# A nanobody against a Chloroflexota cupin

The target is a cupin domain-containing protein from Chloroflexota, or possibly one domain of it. The binding site combines a stretch near its N-terminus, a neighbouring strand and its C-terminal tail. All structures and binding outcomes here come from computer modelling, and none from an assay.

Target sequence: MTTFKYAQLPVTEVSPDMRRRLVHTDHIMLVIVDLDGPSTAVPLHQHPHEQISYIVEGEVNFVIGDGAERAVDRVGPGDAVVVPPDAPHTVEVLTESARVIDCFYPIREDFL

Starting nanobody: EVQLVESGGGLVQAGGSLRLSCVASGITISNLNLAWYRQPPGNERDWVATIFGDSIGYADSVKGRFTVSRDNAKNTLYLQMNSLEPEDTATYYCWDQKHYIWGQGTLVTVSS

Predicted complex (target, then binder):
Amino acid sequence: MTTFKYAQLPVTEVSPDMRRRLVHTDHIMLVIVDLDGPSTAVPLHQHPHEQISYIVEGEVNFVIGDGAERAVDRVGPGDAVVVPPDAPHTVEVLTESARVIDCFYPIREDFL
Amino acid sequence: EVQLVESGGGLVQAGGSLRLSCVASGITISNLNLAWYRQPPGNERDWVATIFGDSIGYADSVKGRFTVSRDNAKNTLYLQMNSLEPEDTATYYCWDQKHYIWGQGTLVTVSS
Repeated sequence: MTTFKYAQLPVTEVSPDMRRRLVHTDHIMLVIVDLDGPSTAVPLHQHPHEQISYIVEGEVNFVIGDGAERAVDRVGPGDAVVVPPDAPHTVEVLTESARVIDCFYPIREDFL
Repeated sequence: EVQLVESGGGLVQAGGSLRLSCVASGITISNLNLAWYRQPPGNERDWVATIFGDSIGYADSVKGRFTVSRDNAKNTLYLQMNSLEPEDTATYYCWDQKHYIWGQGTLVTVSS
């Protein structure tokens, strides 16, 4: 059994508005993202990894797709979003801060 | 076999400086997500600093005083500790996020 306390996880400052903590197994990664807002500072991005996002704190517009295929849902604490592989996505933070958990399969090797 | 070996600890007066080294073997540390931790006597192990590519993070208690860096040619991670305070007394460990490997630690004692 390996336990990671939140306060003891290393913090990667991805940008002034975005901090990342993570844990993983060989196949599954859980990423805790702390975002400052209100902001649209998270760039639109995509990856082949399957993703589920879970909102812990704050409210965001979760954006999937681009152009004519763009869809937006407003989500808050307790809500989850399924992001298909290779779907462009981002979030727009509506509150002073937000915390989002992203689950990935397979692991994001680019974060290790 | 991946190993991390810390060195450079010792006794120093408050206001002094030390540089810790963590030499890696069995892996190449370039582009790895690496961290320094410390464990004060009788306490839990606390995160200190993270380096991952160009992204660097510090715990609030050490910001402005500690600098993490690496030398890829020497396969070595460094922690430069300046303006040391008695509260910095701890065993310092380096940690590899990808393989979940700890070093054996190096003791730093800061006297008042």

Numbering is sequential along each chain, with no antibody scheme. At the outset, the nanobody's framework meets target Q8 and P10, CDR1 and CDR2 touch the tail, and CDR3 reaches target F4, L22 and H24. Each step makes substitutions in the incumbent, the best design so far, and is compared with it.

## The target's C-terminal tail

What does N33H/S55Q do? Binder N33 hydrogen-bonds to the backbone of target F111 and packs against L112, while binder S55 grazes target T12 and E13.

Prediction: The pair underperforms in silico, and no reliable pose emerges. A histidine ring may fit poorly against the tail, though S55Q could equally be responsible.

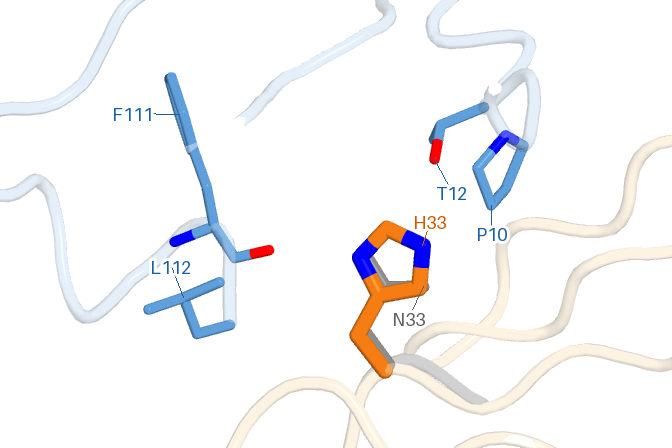
N33H overlaid on the earlier pose near target F111 and L112, with the old side chain gray, the new one orange and target residues blue. In every panel, a dashed line is a polar contact in that particular model; the text goes by what most predictions agree on, which may be fewer bonds.

How does F52Y/Y100F fare? Binder F52 rests on target D110, F111 and L112. Binder Y100 lies against target F4 and H24 and hydrogen-bonds to the H24 backbone.

Prediction: This step is deleterious in the model, leaving the pose uncertain. One ring gains a hydroxyl and the other loses one, which may cost the bond to H24.

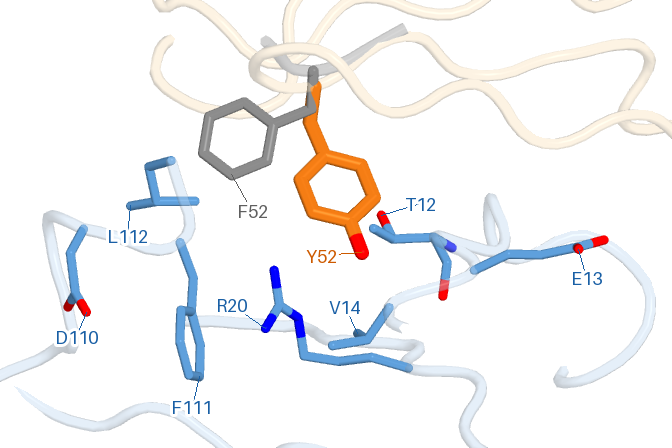
F52Y overlaid on the earlier pose, with target D110, F111 and L112.

What about N31L/T50M/F52V? Binder N31 brushes target L112, T50 sits against target P10, and F52 covers the tail.

Prediction: The variant underperforms and cannot be placed with confidence. All three new side chains are nonpolar, but that character alone evidently does not secure a fit.

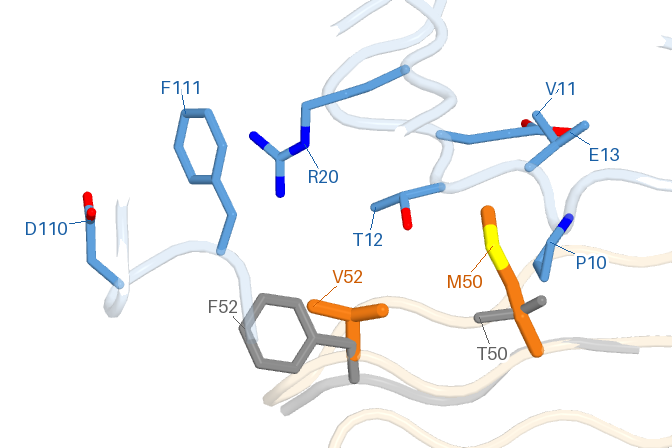
F52V and T50M overlaid on the earlier pose, with target P10, D110 and F111.

## CDR3 and the strand carrying target H24

What follows from F52S/I56A/Y100W? Besides the binder rings on the tail and on target F4 and H24, this changes I56, which just reaches target E13.

Prediction: The combination is predicted to be deleterious, with no dependable pose. Tryptophan is bulkier than tyrosine and places its hydrogen-bond donor differently, but its effect cannot be separated from the others.

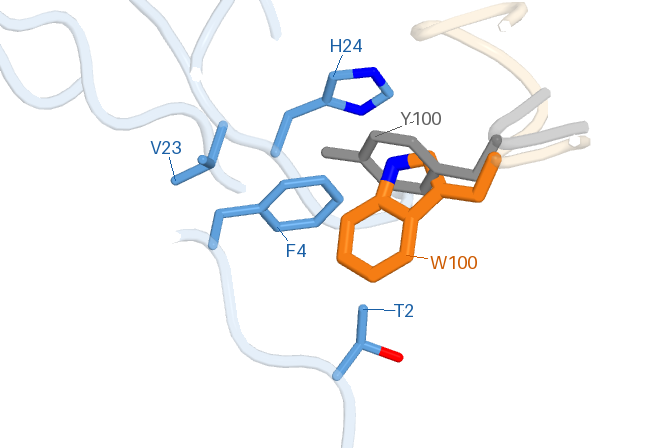
Y100W with target F4, V23 and H24.

How does N33Q/Q97F/Y100F compare? Binder N33 bonds to the target F111 backbone and Y100 to that of H24. Binder Q97 lies on target L22 and bonds to H24 through its own backbone.

Prediction: It underperforms, without a trustworthy pose. Lengthening one hydrogen-bonding side chain and making two others nonpolar may disturb several contacts at once.

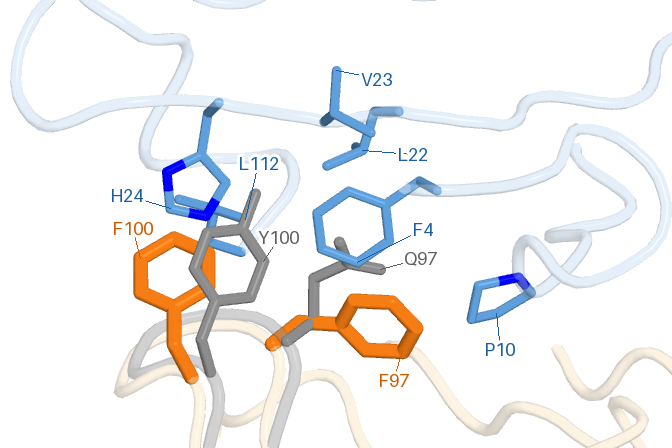
Q97F and Y100F overlaid on the earlier pose, with target F4, L22 and H24.

What happens with L34T/F52S/Y100F? Binder L34 has no lasting target contact, whereas F52 meets the tail and Y100 meets target F4 and H24.

Prediction: The effect is deleterious in silico, and the placement is unresolved. Position 34 usually faces the nanobody's core, so threonine could weaken the fold, on top of any cost from changing the rings.

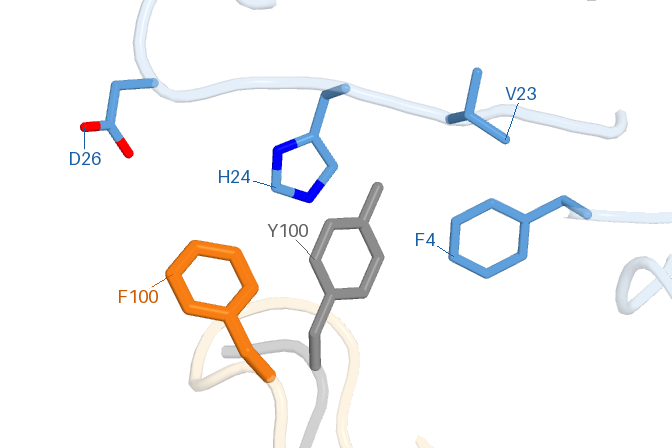
Y100F overlaid on the earlier pose, with target F4, H24 and D26.

And F52Y/Y100S? Again the binder rings on target D110 to L112 and on F4 and H24 change together.

Prediction: The incumbent outperforms this variant, which finds no convincing pose. Serine keeps a hydroxyl but is probably too short to span F4 and H24. F52Y remains untested alone.

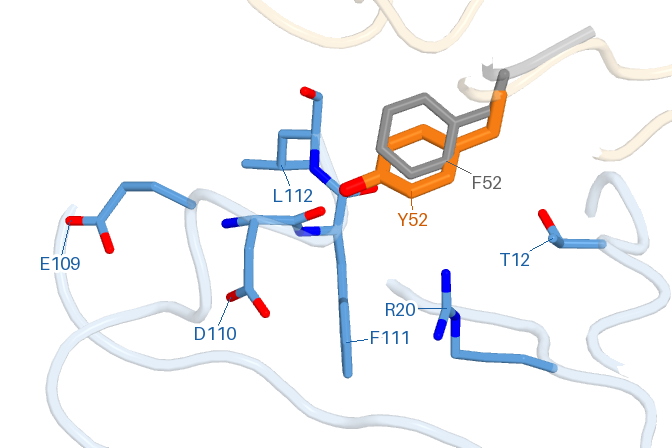
F52Y overlaid on the earlier pose, with target R20, F111 and L112.

## CDR2 and target V11 to E13

What does L32M/G57N do? Binder L32 lightly touches target L112, and binder G57 makes only glancing contact with target V11.

Prediction: The pair outperforms in silico and becomes the incumbent. N57 packs along target V11, T12 and E13 and hydrogen-bonds to the E13 backbone. M32 makes no persistent contact, and binder N33 loses its bond to F111. Asparagine is the likelier contributor, since it adds an amide beside available target backbone, but it is not isolated.

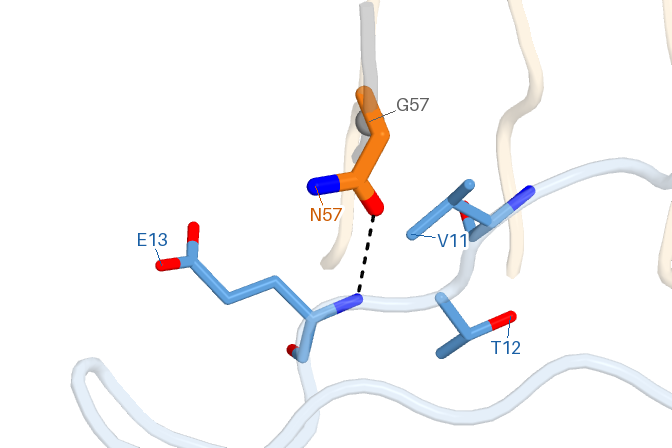
G57N with target V11, T12 and E13.

How does F52M/K98L/Y100H fare? Binder F52 now rests on target F111 and L112, K98 on L112, and Y100 on F4 and H24.

Prediction: These substitutions are strongly deleterious in the model, and no clear pose remains. Altering contacts with both the tail and the H24 strand may remove too much support.

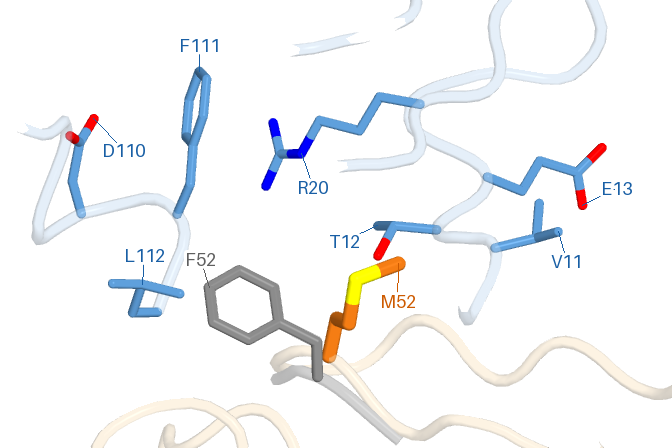
F52M overlaid on the earlier pose, with target D110, F111 and L112.

What about S55G/I56T? Binder S55 skims target E13, and I56 has no consistent contact.

Prediction: The step is predicted to be neutral, so the incumbent stays. Neither new residue holds the target. Binder N33 regains its F111 bond and adds a backbone bond to L112, and binder A35 meets P10. Meanwhile F52 leaves the tail and N57 loses its E13 bond, so gains and losses may cancel.

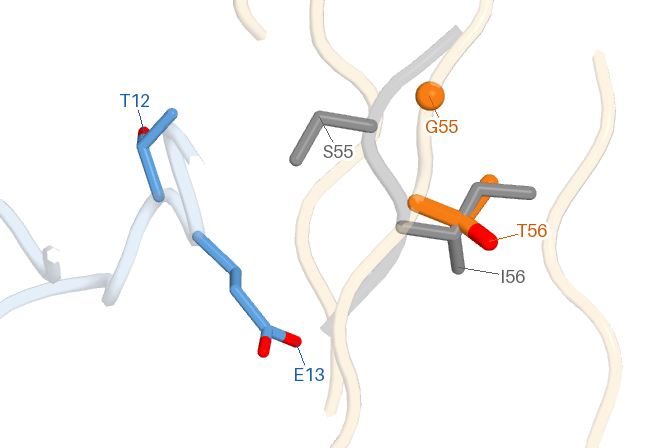
S55G and I56T with target T12 and E13.

What comes of S55K/N57R/Y100D? Binder S55 grazes target E13, N57 lines V11 to E13 with a hydrogen bond, and Y100 covers target F4 and H24.

Prediction: The variant underperforms by a wide margin and has no reliable pose. Positive charges near E13 look attractive, but arginine may overshoot the backbone contact, and aspartate is a poor partner for nonpolar F4.

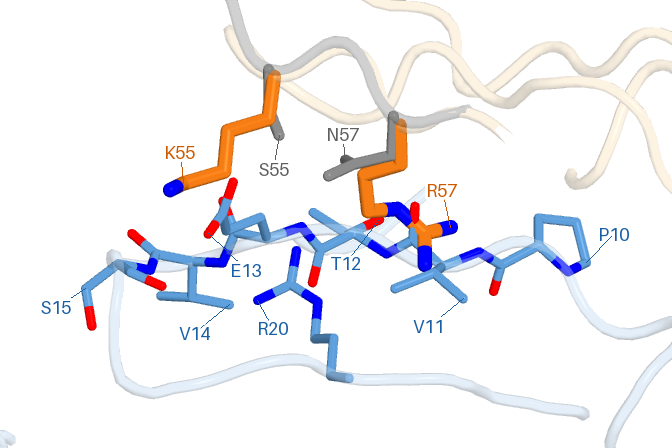
N57R and S55K overlaid on the earlier pose, with target V11, T12 and E13.

## Target P10 and its surroundings

How does S30G/T50M compare? Binder S30 makes no regular target contact, while T50 lies against target P10.

Prediction: A large deleterious effect is predicted, with the pose undetermined. Methionine might be crowded here, or glycine might loosen CDR1. The contacts do not settle which.

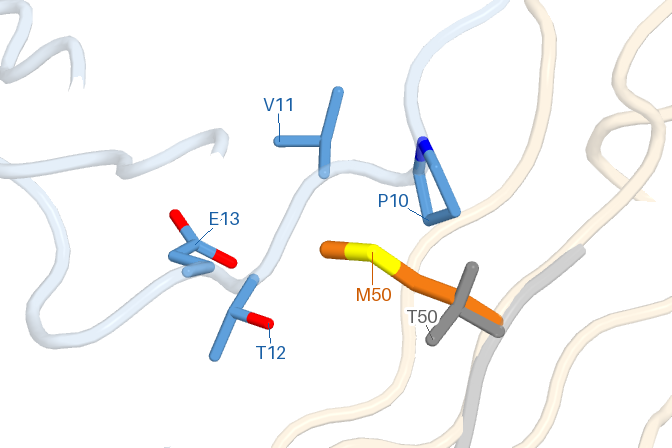
T50M overlaid on the earlier pose, with target P10, V11 and T12.

What does T50M/F52S/S55G do? Binder T50 touches target P10, F52 touches F111 and L112, and S55 only just meets E13.

Prediction: This combination greatly outperforms the incumbent in silico and replaces it. M50 packs on P10, S52 brushes target T12, and G55 has no stable contact. Binder D54 now lies on T12 and forms a salt bridge with target R20. Binder N33 recovers its F111 bond, while Q97 loses one to the target L22 backbone.

Plausibly, a small residue at 52 and a flexible glycine let CDR2 accommodate methionine and bring D54 to R20. Each substitution has appeared in a losing or neutral variant, so the benefit seems to depend on context, and none earns sole credit.

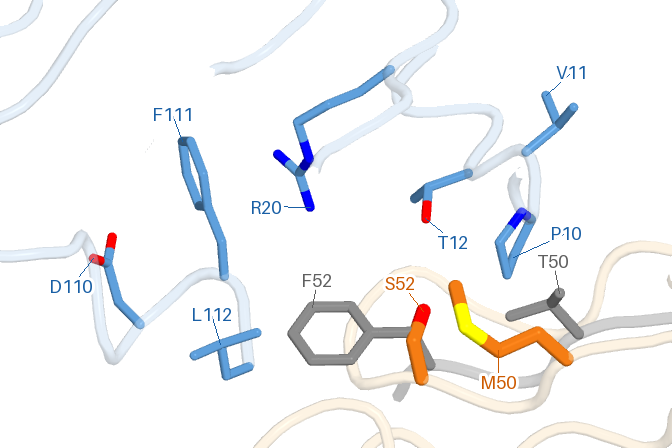
F52S and T50M with target P10, T12, R20 and F111.

## Hydrogen bonds to the target's backbone

What follows from N31G/N57T/Y100H? Binder N31 grazes target L112. N57 packs on target V11 and T12 and bonds to the E13 backbone, while Y100 holds F4 and H24.

Prediction: The variant underperforms heavily. G31 still grazes L112, and binder W47 gains contact with target Q8. T57 packs on V11 and bonds to its backbone, giving up T12 and E13. H100 keeps both H24 contacts but loses F4. Since both still form hydrogen bonds, the shorter side chains probably suffer from covering less surface.

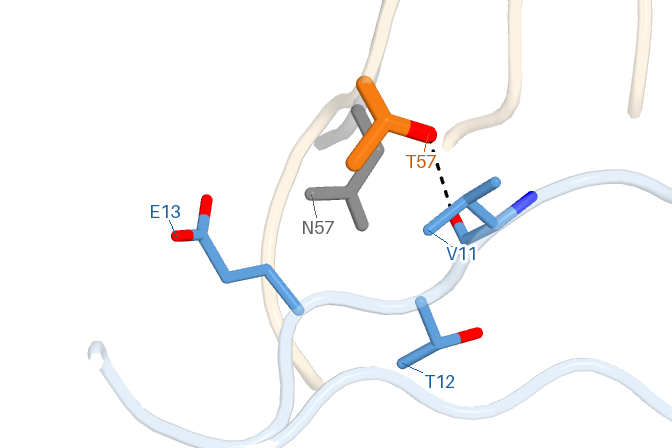
N57T with target V11, T12 and E13.

What about N57E/K98P? Binder N57 lines target V11 and T12 and bonds to E13, while K98 lightly touches target H24 and E109.

Prediction: The pair is markedly deleterious in silico and yields no credible pose. Glutamate lacks asparagine's side-chain donor and may repel E13, and proline could distort CDR3.

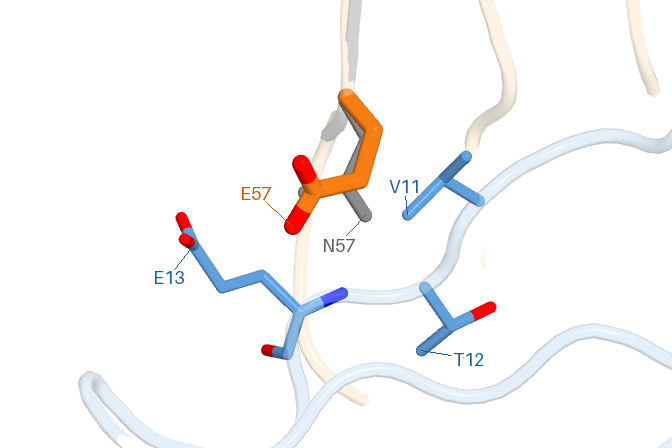
N57E overlaid on the earlier pose, with target V11, T12 and E13.

How does N33K/N57T fare? Binder N33 bonds to the target F111 backbone and packs on L112, and N57 bonds to the E13 backbone.

Prediction: It underperforms severely, with no settled pose. Both compact amides disappear, and neither long, charged lysine nor branched threonine seems likely to reproduce their fit.

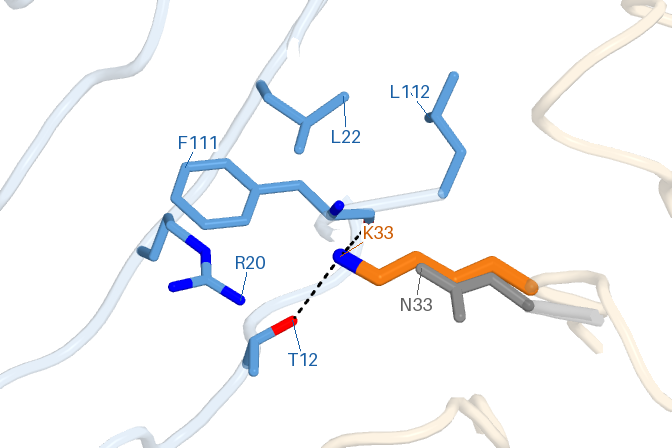
N33K with target R20, F111 and L112.

## What this target wants

The best design carries L32M/T50M/F52S/S55G/G57N. It far outperforms the starting nanobody in silico, although its predicted interface is only moderately confident.

Final nanobody: EVQLVESGGGLVQAGGSLRLSCVASGITISNMNLAWYRQPPGNERDWVAMISGDGINYADSVKGRFTVSRDNAKNTLYLQMNSLEPEDTATYYCWDQKHYIWGQGTLVTVSS

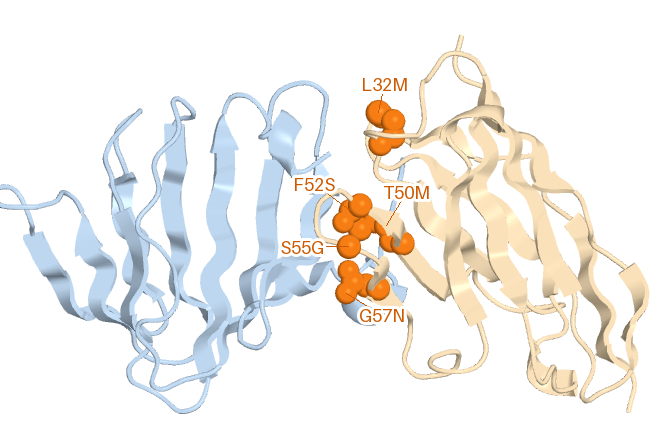
The final complex, with the target pale blue, the binder pale orange and side chains that differ from the start as orange spheres.

The predictions favor aromatic and nonpolar side chains around target P10, supplied by binder Y37, W47, M50 and W95. Binder Y37, E44 and R45 hydrogen-bond to target Q8, and Q97 touches L22, H24 and L112, though only Q97 among these is varied.

They also favor side chains that both pack and hydrogen-bond to target backbone: asparagine at binder 33 for F111, asparagine at 57 for E13, and tyrosine at 100 for H24, with its ring reaching F4. In CDR2, the preferred arrangement combines M50 with small residues at 52 and 55, and places acidic D54 against target R20.

The predictions argue against replacing N33, N57 or Y100, whether with charged, bulkier or shorter residues. Every variant that does so underperforms, although each also carries other substitutions. They likewise caution against adopting M50 or S52 apart from the combination in which they are predicted to be beneficial.